# Shaping a nanobody against the Cwc22 MI domain

A binder for this site has to cover exposed hydrophobic side chains while accommodating the charged residues around them, which are costly to pull out of water. The site is a mostly helical surface on the MI domain of pre-mRNA-splicing factor Cwc22 from Aspergillus fumigatus.

Target sequence: NLRRTIYLTIMSSIDFEECCHKLMKISLPPGLEPELPSMIIECCSQERTYSKFYGLIGERFAKINRLWSDLFEAAFAKYYDTIHRYETNRLRNIARFFGHMLSTDAIGWHVMSVIHL

Starting nanobody (VHH): EVQLLESGGGLVQPGGSLRLSCAASGFRVSRNIMYWVRQAPGKGPEWVSTIVGLRGHTYYADSVKGRFTISRDNSKNTLYLQMNSLRAEDTAVYYCAKALFGFGGSYFDYRGQGTLVTVSS

This is the structural model for those sequences.
């Protein structure tokens, strides 16, 4: 199934360039594109420590076309809304991932508007 | 609790128009990925259109491009589908749906009851 295919592709890749090439070849049924950002972030969050590998993959996809950047931006809002449900290590990895996406302009800083101080 | 209620379906002749509505509660349509999906009799679900997040960018299936327009009114927390130049093959039950991020979720876990659109001469 799709989630397993994405997971195995990520875990079997030597570097982010190979991973991106392989992921781009996966046939995503129309409307199921959110599975890809979801699995990238999920895999990132499960690592013992943050790996730049994940940020680079997210950045590459977000810079390919507007759909991917839109979907990563929606994922940011979702993870922020559910921040209290994650253990500290997962939150740190997720924060580092989105930090990379913001600092490289892969996603827009307007996503910070979901943060109410 | 998340609730979605579709409305606006009916019988229409080919070439006609309908506007579907989806009243949402329990979440903000403006902060989510929202879909229209349709299911014709005896067929599986078919993605129709998507509107995404804070920027509200829209995406369409090739079969409906140029004829259908997805939109939303964030102050009313309501999603719309304007359907023009309707064809017999557009006959289906139309559902609005909210994307689910996270482990094991299905994109159709949060959908309404649907509204029937019948296009017939």
């Amino acid at each position: 199934n799709l989630r397993r295919t994405i997971y195995l592709t990520i875990m079997s890749s030597i570097d982010f360039e190979e991973c991106c090439h392989k992921l781009m070849k996966i046939s995503l049924p129309p409307g199921l594109e959110p599975e890809l950002p979801s699995m990238i972030i999920e895999c990132c969050s499960q690592e013992r420590t943050y790996s730049k590998f994940y940020g680079l993959i997210g950045e590459r996809f977000a810079k390919i076309n507007r759909l991917w950047s839109d979907l990563f931006e929606a994922a940011f809002a979702k993870y922020y809304d559910t921040i209290h449900r994650y253990e500290t290590n997962r939150l740190r990895n997720i924060a580092r991932f989105f930090g990379h996406m913001l600092s490289t302009d892969a996603i827009g800083w307007h996503v910070m508007s979901v943060i109410h101080l | 609790e998340v609730q979605l209620l579709e409305s606006g379906g009916g019988l229409v002749q080919p070439g006609g128009s309908l506007r579907l509505s989806c009243a949402a509660s329990g979440f903000r349509v403006s902060r989510n990925i929202m879909y229209w999906v349709r299911q014709a009799p005896g067929k599986g679900p078919e993605w129709v259109s998507t509107i995404v997040g804070l920027r509200g960018h829209t995406y369409y299936a090739d079969s409906v491009k140029g004829r259908f327009t997805i939109s939303r009114d964030n102050s009313k927390n309501t999603l719309y589908l304007q359907m023009n130049s309707l064809r017999a093959e557009d006959t289906a039950v139309y559902y609005c749906a909210k994307a689910l991020f996270g482990f094991g979720g299905s994109y159709f876990d949060y959908r309404g009851q649907g509204t029937l659109v019948t296009v017939s001469s």

All structures are computed, and each effect comes from comparing predicted interfaces, with nothing measured. Residues are numbered sequentially along each chain, without an antibody scheme. Each design is compared with the parent, meaning the best variant so far.

## 1. Y59E + G104W + Y107V

In the starting binder, CDR2 residue Y59 rests on target L67 and hydrogen-bonds to its backbone and to D70. In CDR3, G104 grazes target R3, and Y107 covers target L32 and P34.

Should these swaps be made, recognition of the target is predicted to deteriorate sharply, so the start remains the parent. No reliable pose emerges. Placing a glutamate near target D70 may cause repulsion, but the swaps cannot be judged separately.

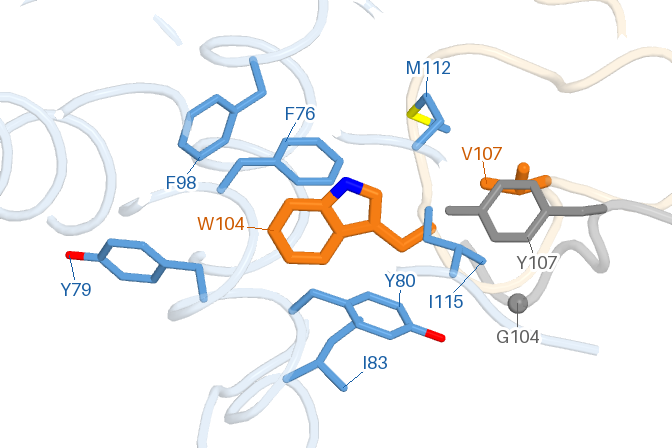
G104W and Y107V near target F76, Y79 and M112, with the old binder laid onto the new pose, old side chains gray, new ones orange and target residues blue. In every panel, a dashed line is a polar contact in that particular model; a bond that most other predictions lack is treated as absent in the text.

## 2. R55K + A99H + Y107G

CDR2 residue R55 forms a salt bridge with target E73 and lies against target H110, hydrogen-bonding to it. In CDR3, A99 has no steady partner, while Y107 covers target L32 and P34.

In the model, this combination appears to improve binding greatly, and it becomes the parent. K55 keeps only the packing on target H110, H99 settles against target P34 and E35, and G107 makes little contact. Binder V52 now reaches target L71, and binder F108 reaches target L32. Filling space at 99 while clearing it at 107 may seat CDR3 better, though no swap is isolated.

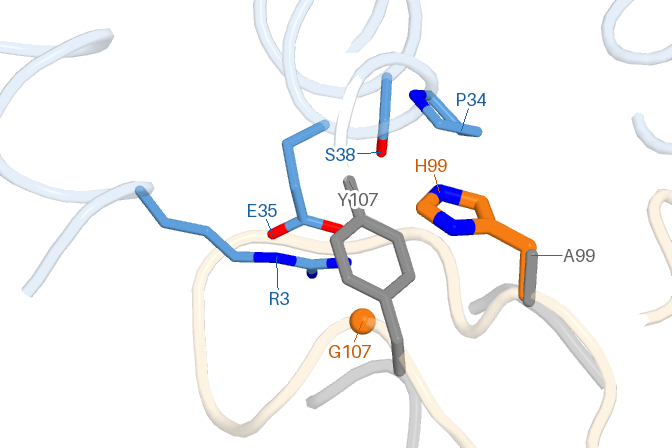
Y107G and A99H beside target R3, P34, E35 and S38, with the old binder laid onto the new pose.

## 3. G105S

Binder G105, in CDR3, only brushes target R3.

Effect on affinity: little or none expected, and the parent stays. S105 finds no steady partner, which suggests that it faces solvent. Contacts appear elsewhere, including a hydrogen bond from binder H99 to target S38, without shifting the ranking.

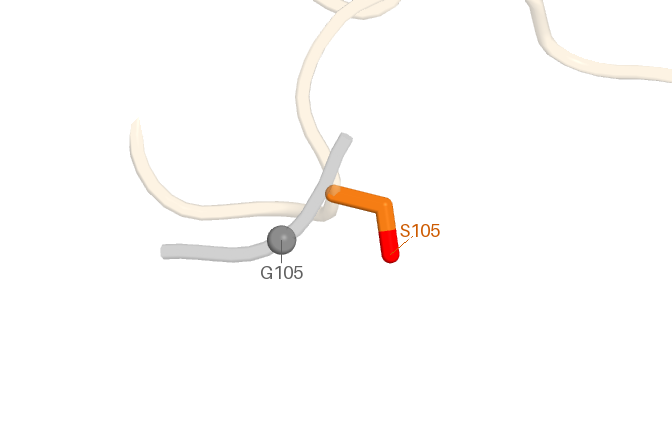
G105S, with no target residue near enough to be drawn.

## 4. F103V + G105S

CDR3 residue F103 lies against target Y7, M39, E42, C43 and Q46, while binder G105 brushes target R3.

With both swaps made, recognition is expected to improve slightly, and both are carried forward. V103 only skims target R3 and E42, S105 skims the same arginine, and binder H99 gains a hydrogen bond to target S38. Since G105S alone is neutral, F103V probably supplies the gain, although the contacts do not explain why less packing helps.

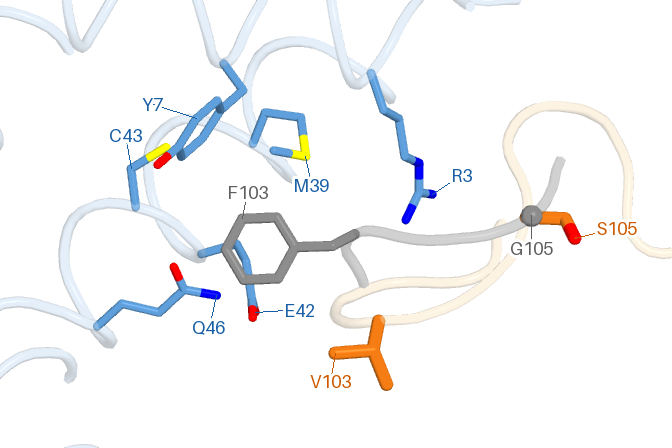
F103V and G105S with target R3, Y7, M39, E42, C43 and Q46.

## 5. G104I

Binder G104 sits between the positions just changed and lightly touches target R3.

G104I appears to impair predicted binding and is dropped. The isoleucine adds no real packing. Binder H99 loses its hydrogen bond to target E35, and backbone bonding to target R3 moves from binder G102 to V103 and S105. A bulky, β-branched residue may push the loop into a less suitable shape.

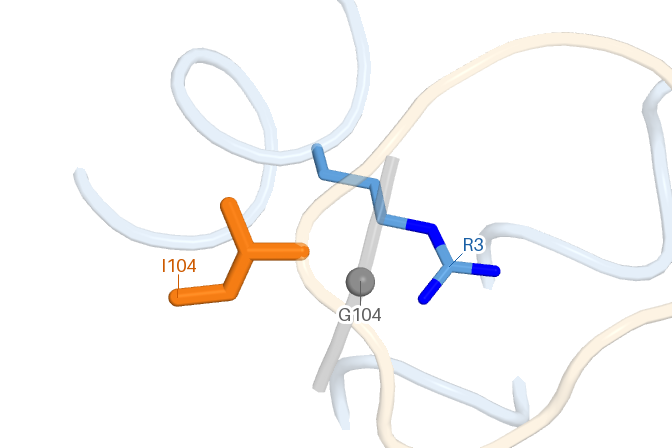
G104I beside target R3.

## 6. H99T + V103Y

Binder H99 lies on target P34 and E35, hydrogen-bonding to the P34 backbone, E35 and S38. Binder V103 skims target R3 and E42.

Predicted effect on affinity: strongly detrimental, so the parent is kept. T99 retains only target P34, while Y103 packs against target E42 and hydrogen-bonds to it. Binder W47, V52 and L54 all lose some packing. Threonine may be too small to replace the ring at 99, but the tyrosine could share the blame.

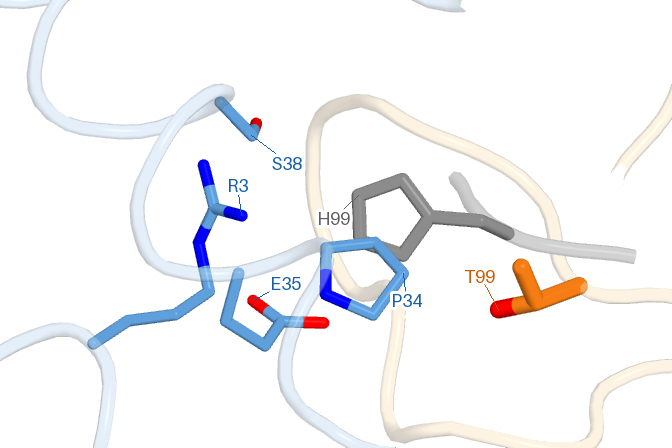
H99T with target R3, P34, E35 and S38.

## 7. V52F

CDR2 residue V52 nestles against target D70 and L71.

Should V52F be made, modelled recognition deteriorates severely, and the swap is not kept. The binder can no longer be placed with confidence. Valine probably fills the available space against this helix, leaving no room for a phenyl ring.

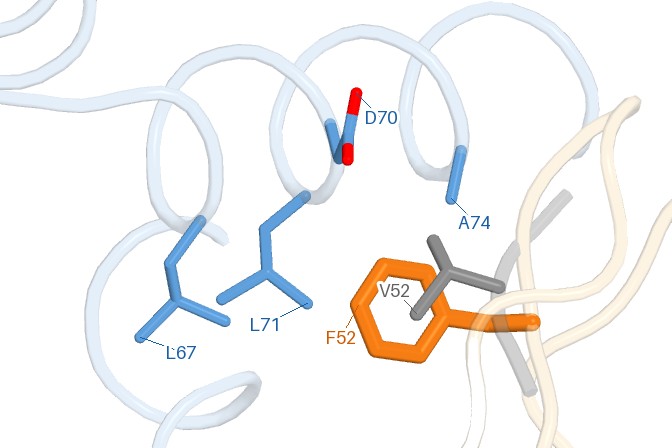
V52F with target L67, D70, L71 and A74.

## 8. H57W + Y59R + S106A

In CDR2, H57 lies on target R66 and D70, Y59 lies on target L67, and both hydrogen-bond to D70. CDR3 residue S106 touches target R3.

Together these swaps appear to impair computed binding greatly, and the parent stands. There is no trustworthy pose from which to read contacts. Disrupted bonding to target D70 is a plausible cause, but no single swap can be blamed.

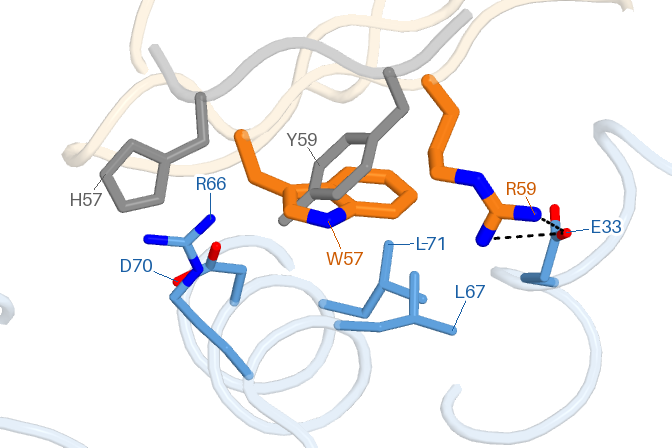
H57W and Y59R with target E33, R66, L67, D70 and L71.

## 9. H99F

Binder H99 combines packing on target P34 and E35 with hydrogen bonds to those residues and to target S38.

Expected effect on affinity: beneficial, and this design becomes the parent. F99 spreads over target P34, E35 and S38. Binder Y35 gains packing and a hydrogen bond at the backbone of target G31, and the backbone of binder G102 bonds to target S38. Phenylalanine cannot make histidine's side-chain hydrogen bonds, so covering this patch seems to matter more than pairing with its polar groups.

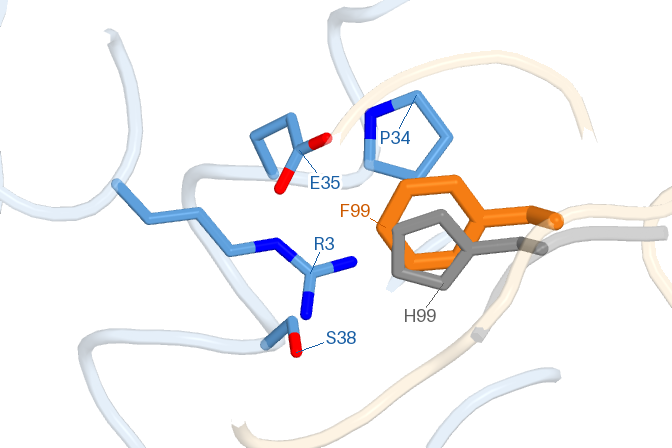
H99F with target R3, P34, E35 and S38.

## 10. R31K + H57Y

CDR1 residue R31 forms a salt bridge with target D81 and leans on target V114. Binder H57 contacts target R66 and hydrogen-bonds to target D70.

If both swaps are made, recognition is predicted to deteriorate, so neither is adopted. K31 keeps the salt bridge but loses target V114. Y57 keeps its packing but hydrogen-bonds to target R66 in place of D70. Either loss could matter, which suggests that conserving charge and aromaticity is not enough.

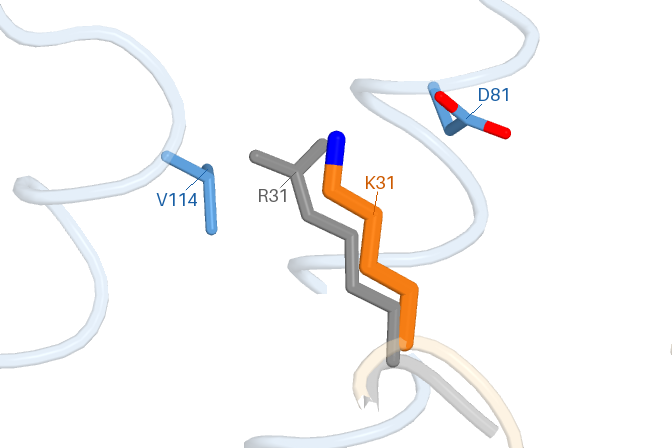
R31K with target D81 and V114.

## 11. L54F + F99K

CDR2 residue L54 rests on target H110 and V114, and binder F99 covers target P34, E35 and S38.

This pair appears to weaken modelled binding considerably and is set aside. F54 extends its contacts to target E73, A77 and V111, but K99 hardly engages the target, and binder R31 loses its salt bridge to target D81. Removing the ring at 99 may be costly, or the larger residue at 54 may displace the binder.

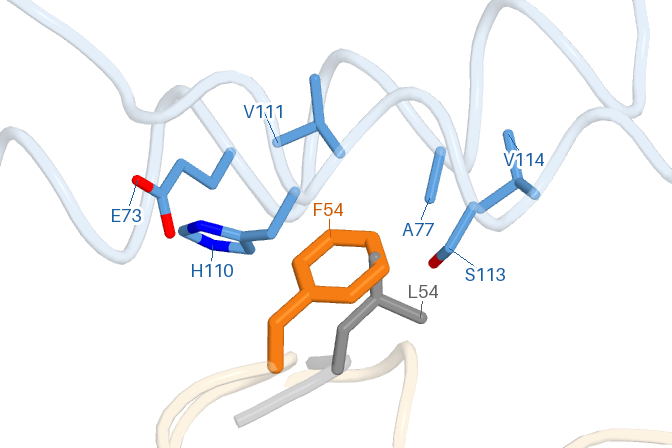
L54F with target E73, A77, H110, V111 and V114.

## 12. Y59L

Binder Y59 lies against target L67 and hydrogen-bonds to target D70.

The computed effect on affinity is strongly detrimental, leaving the parent in place. L59 still touches target L67 but has no hydroxyl to offer D70. Binder K55 pairs with that aspartate instead, while binder R31 loses its salt bridge to target D81. The tyrosine's reach and hydrogen bond probably help align the wider interface.

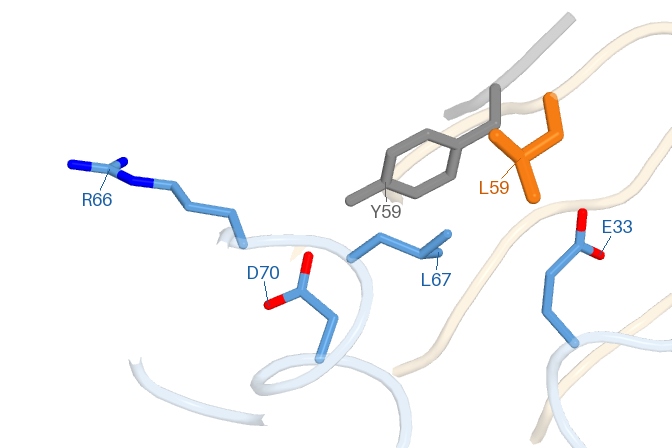
Y59L with target E33, R66, L67 and D70.

## 13. G104D

Binder G104 makes only glancing contact with target R3.

Should G104D be made, recognition is expected to continue essentially unaltered, and the parent is retained. Despite its charge, D104 forms no salt bridge with target R3. Binder L100 and G102 lose their backbone bonds to that arginine, while binder H57 and Y59 gain hydrogen bonds to target R66 and L67, respectively. These changes may cancel.

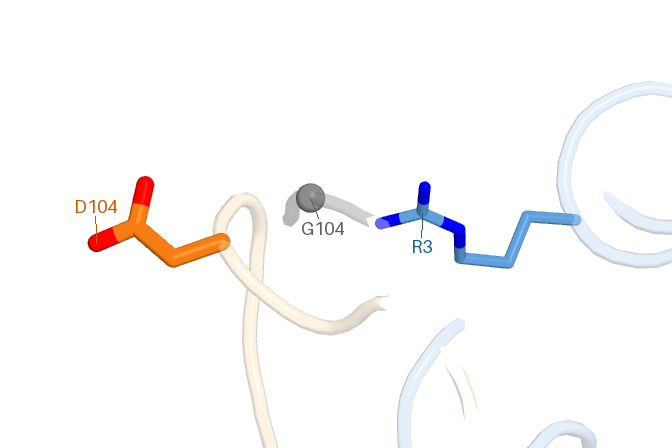
G104D beside target R3.

## 14. G104D + F108M

Binder G104 grazes target R3, and F108, late in CDR3, covers target G31 and L32.

The pair appears to have no appreciable effect on predicted binding and is not carried forward. M108 covers the same target residues, suggesting that another hydrophobic side chain can serve here. D104 makes a backbone hydrogen bond to target R3, while binder L100 and G102 lose theirs.

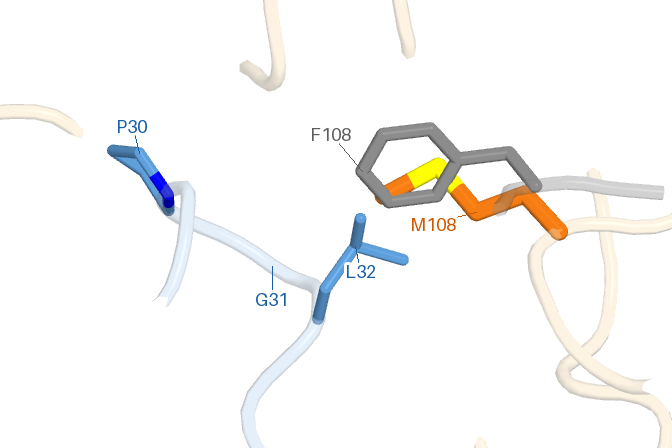
F108M with target P30, G31 and L32.

## What the predictions favor

Design 9 is the best overall and ranks far above the start, from which it differs by R55K + A99F + F103V + G105S + Y107G. Its interface is predicted with confidence.

Final sequence: EVQLLESGGGLVQPGGSLRLSCAASGFRVSRNIMYWVRQAPGKGPEWVSTIVGLKGHTYYADSVKGRFTISRDNSKNTLYLQMNSLRAEDTAVYYCAKFLFGVGSSGFDYRGQGTLVTVSS

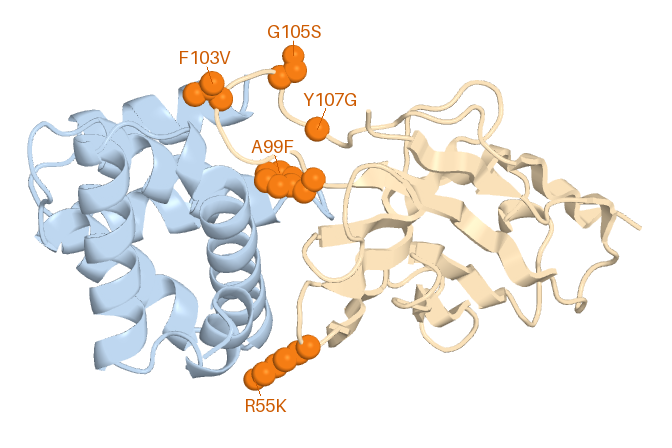
The whole final complex, with the target pale blue, the binder pale orange and side chains that differ from the start as orange spheres.

The predictions favor a closely fitted CDR2 around target L67, D70 and L71, with a compact valine at binder position 52 and a hydrogen-bonding tyrosine at 59. In CDR3, they favor a nonpolar ring at 99 over target P34, E35 and S38. Single swaps support each of these preferences.

Combined swaps give weaker support for keeping binder H57 on target D70, binder R31 across target D81 and V114, and binder L54 on target H110. Small residues seem to suit binder positions 103 and 107, while 108 accepts phenylalanine or methionine and 105 accepts glycine or serine.

The changes to avoid are a bulky ring at 52, loss of the tyrosine at 59, isoleucine at 104 (where aspartate is tolerated), and probably a small or positively charged residue at 99.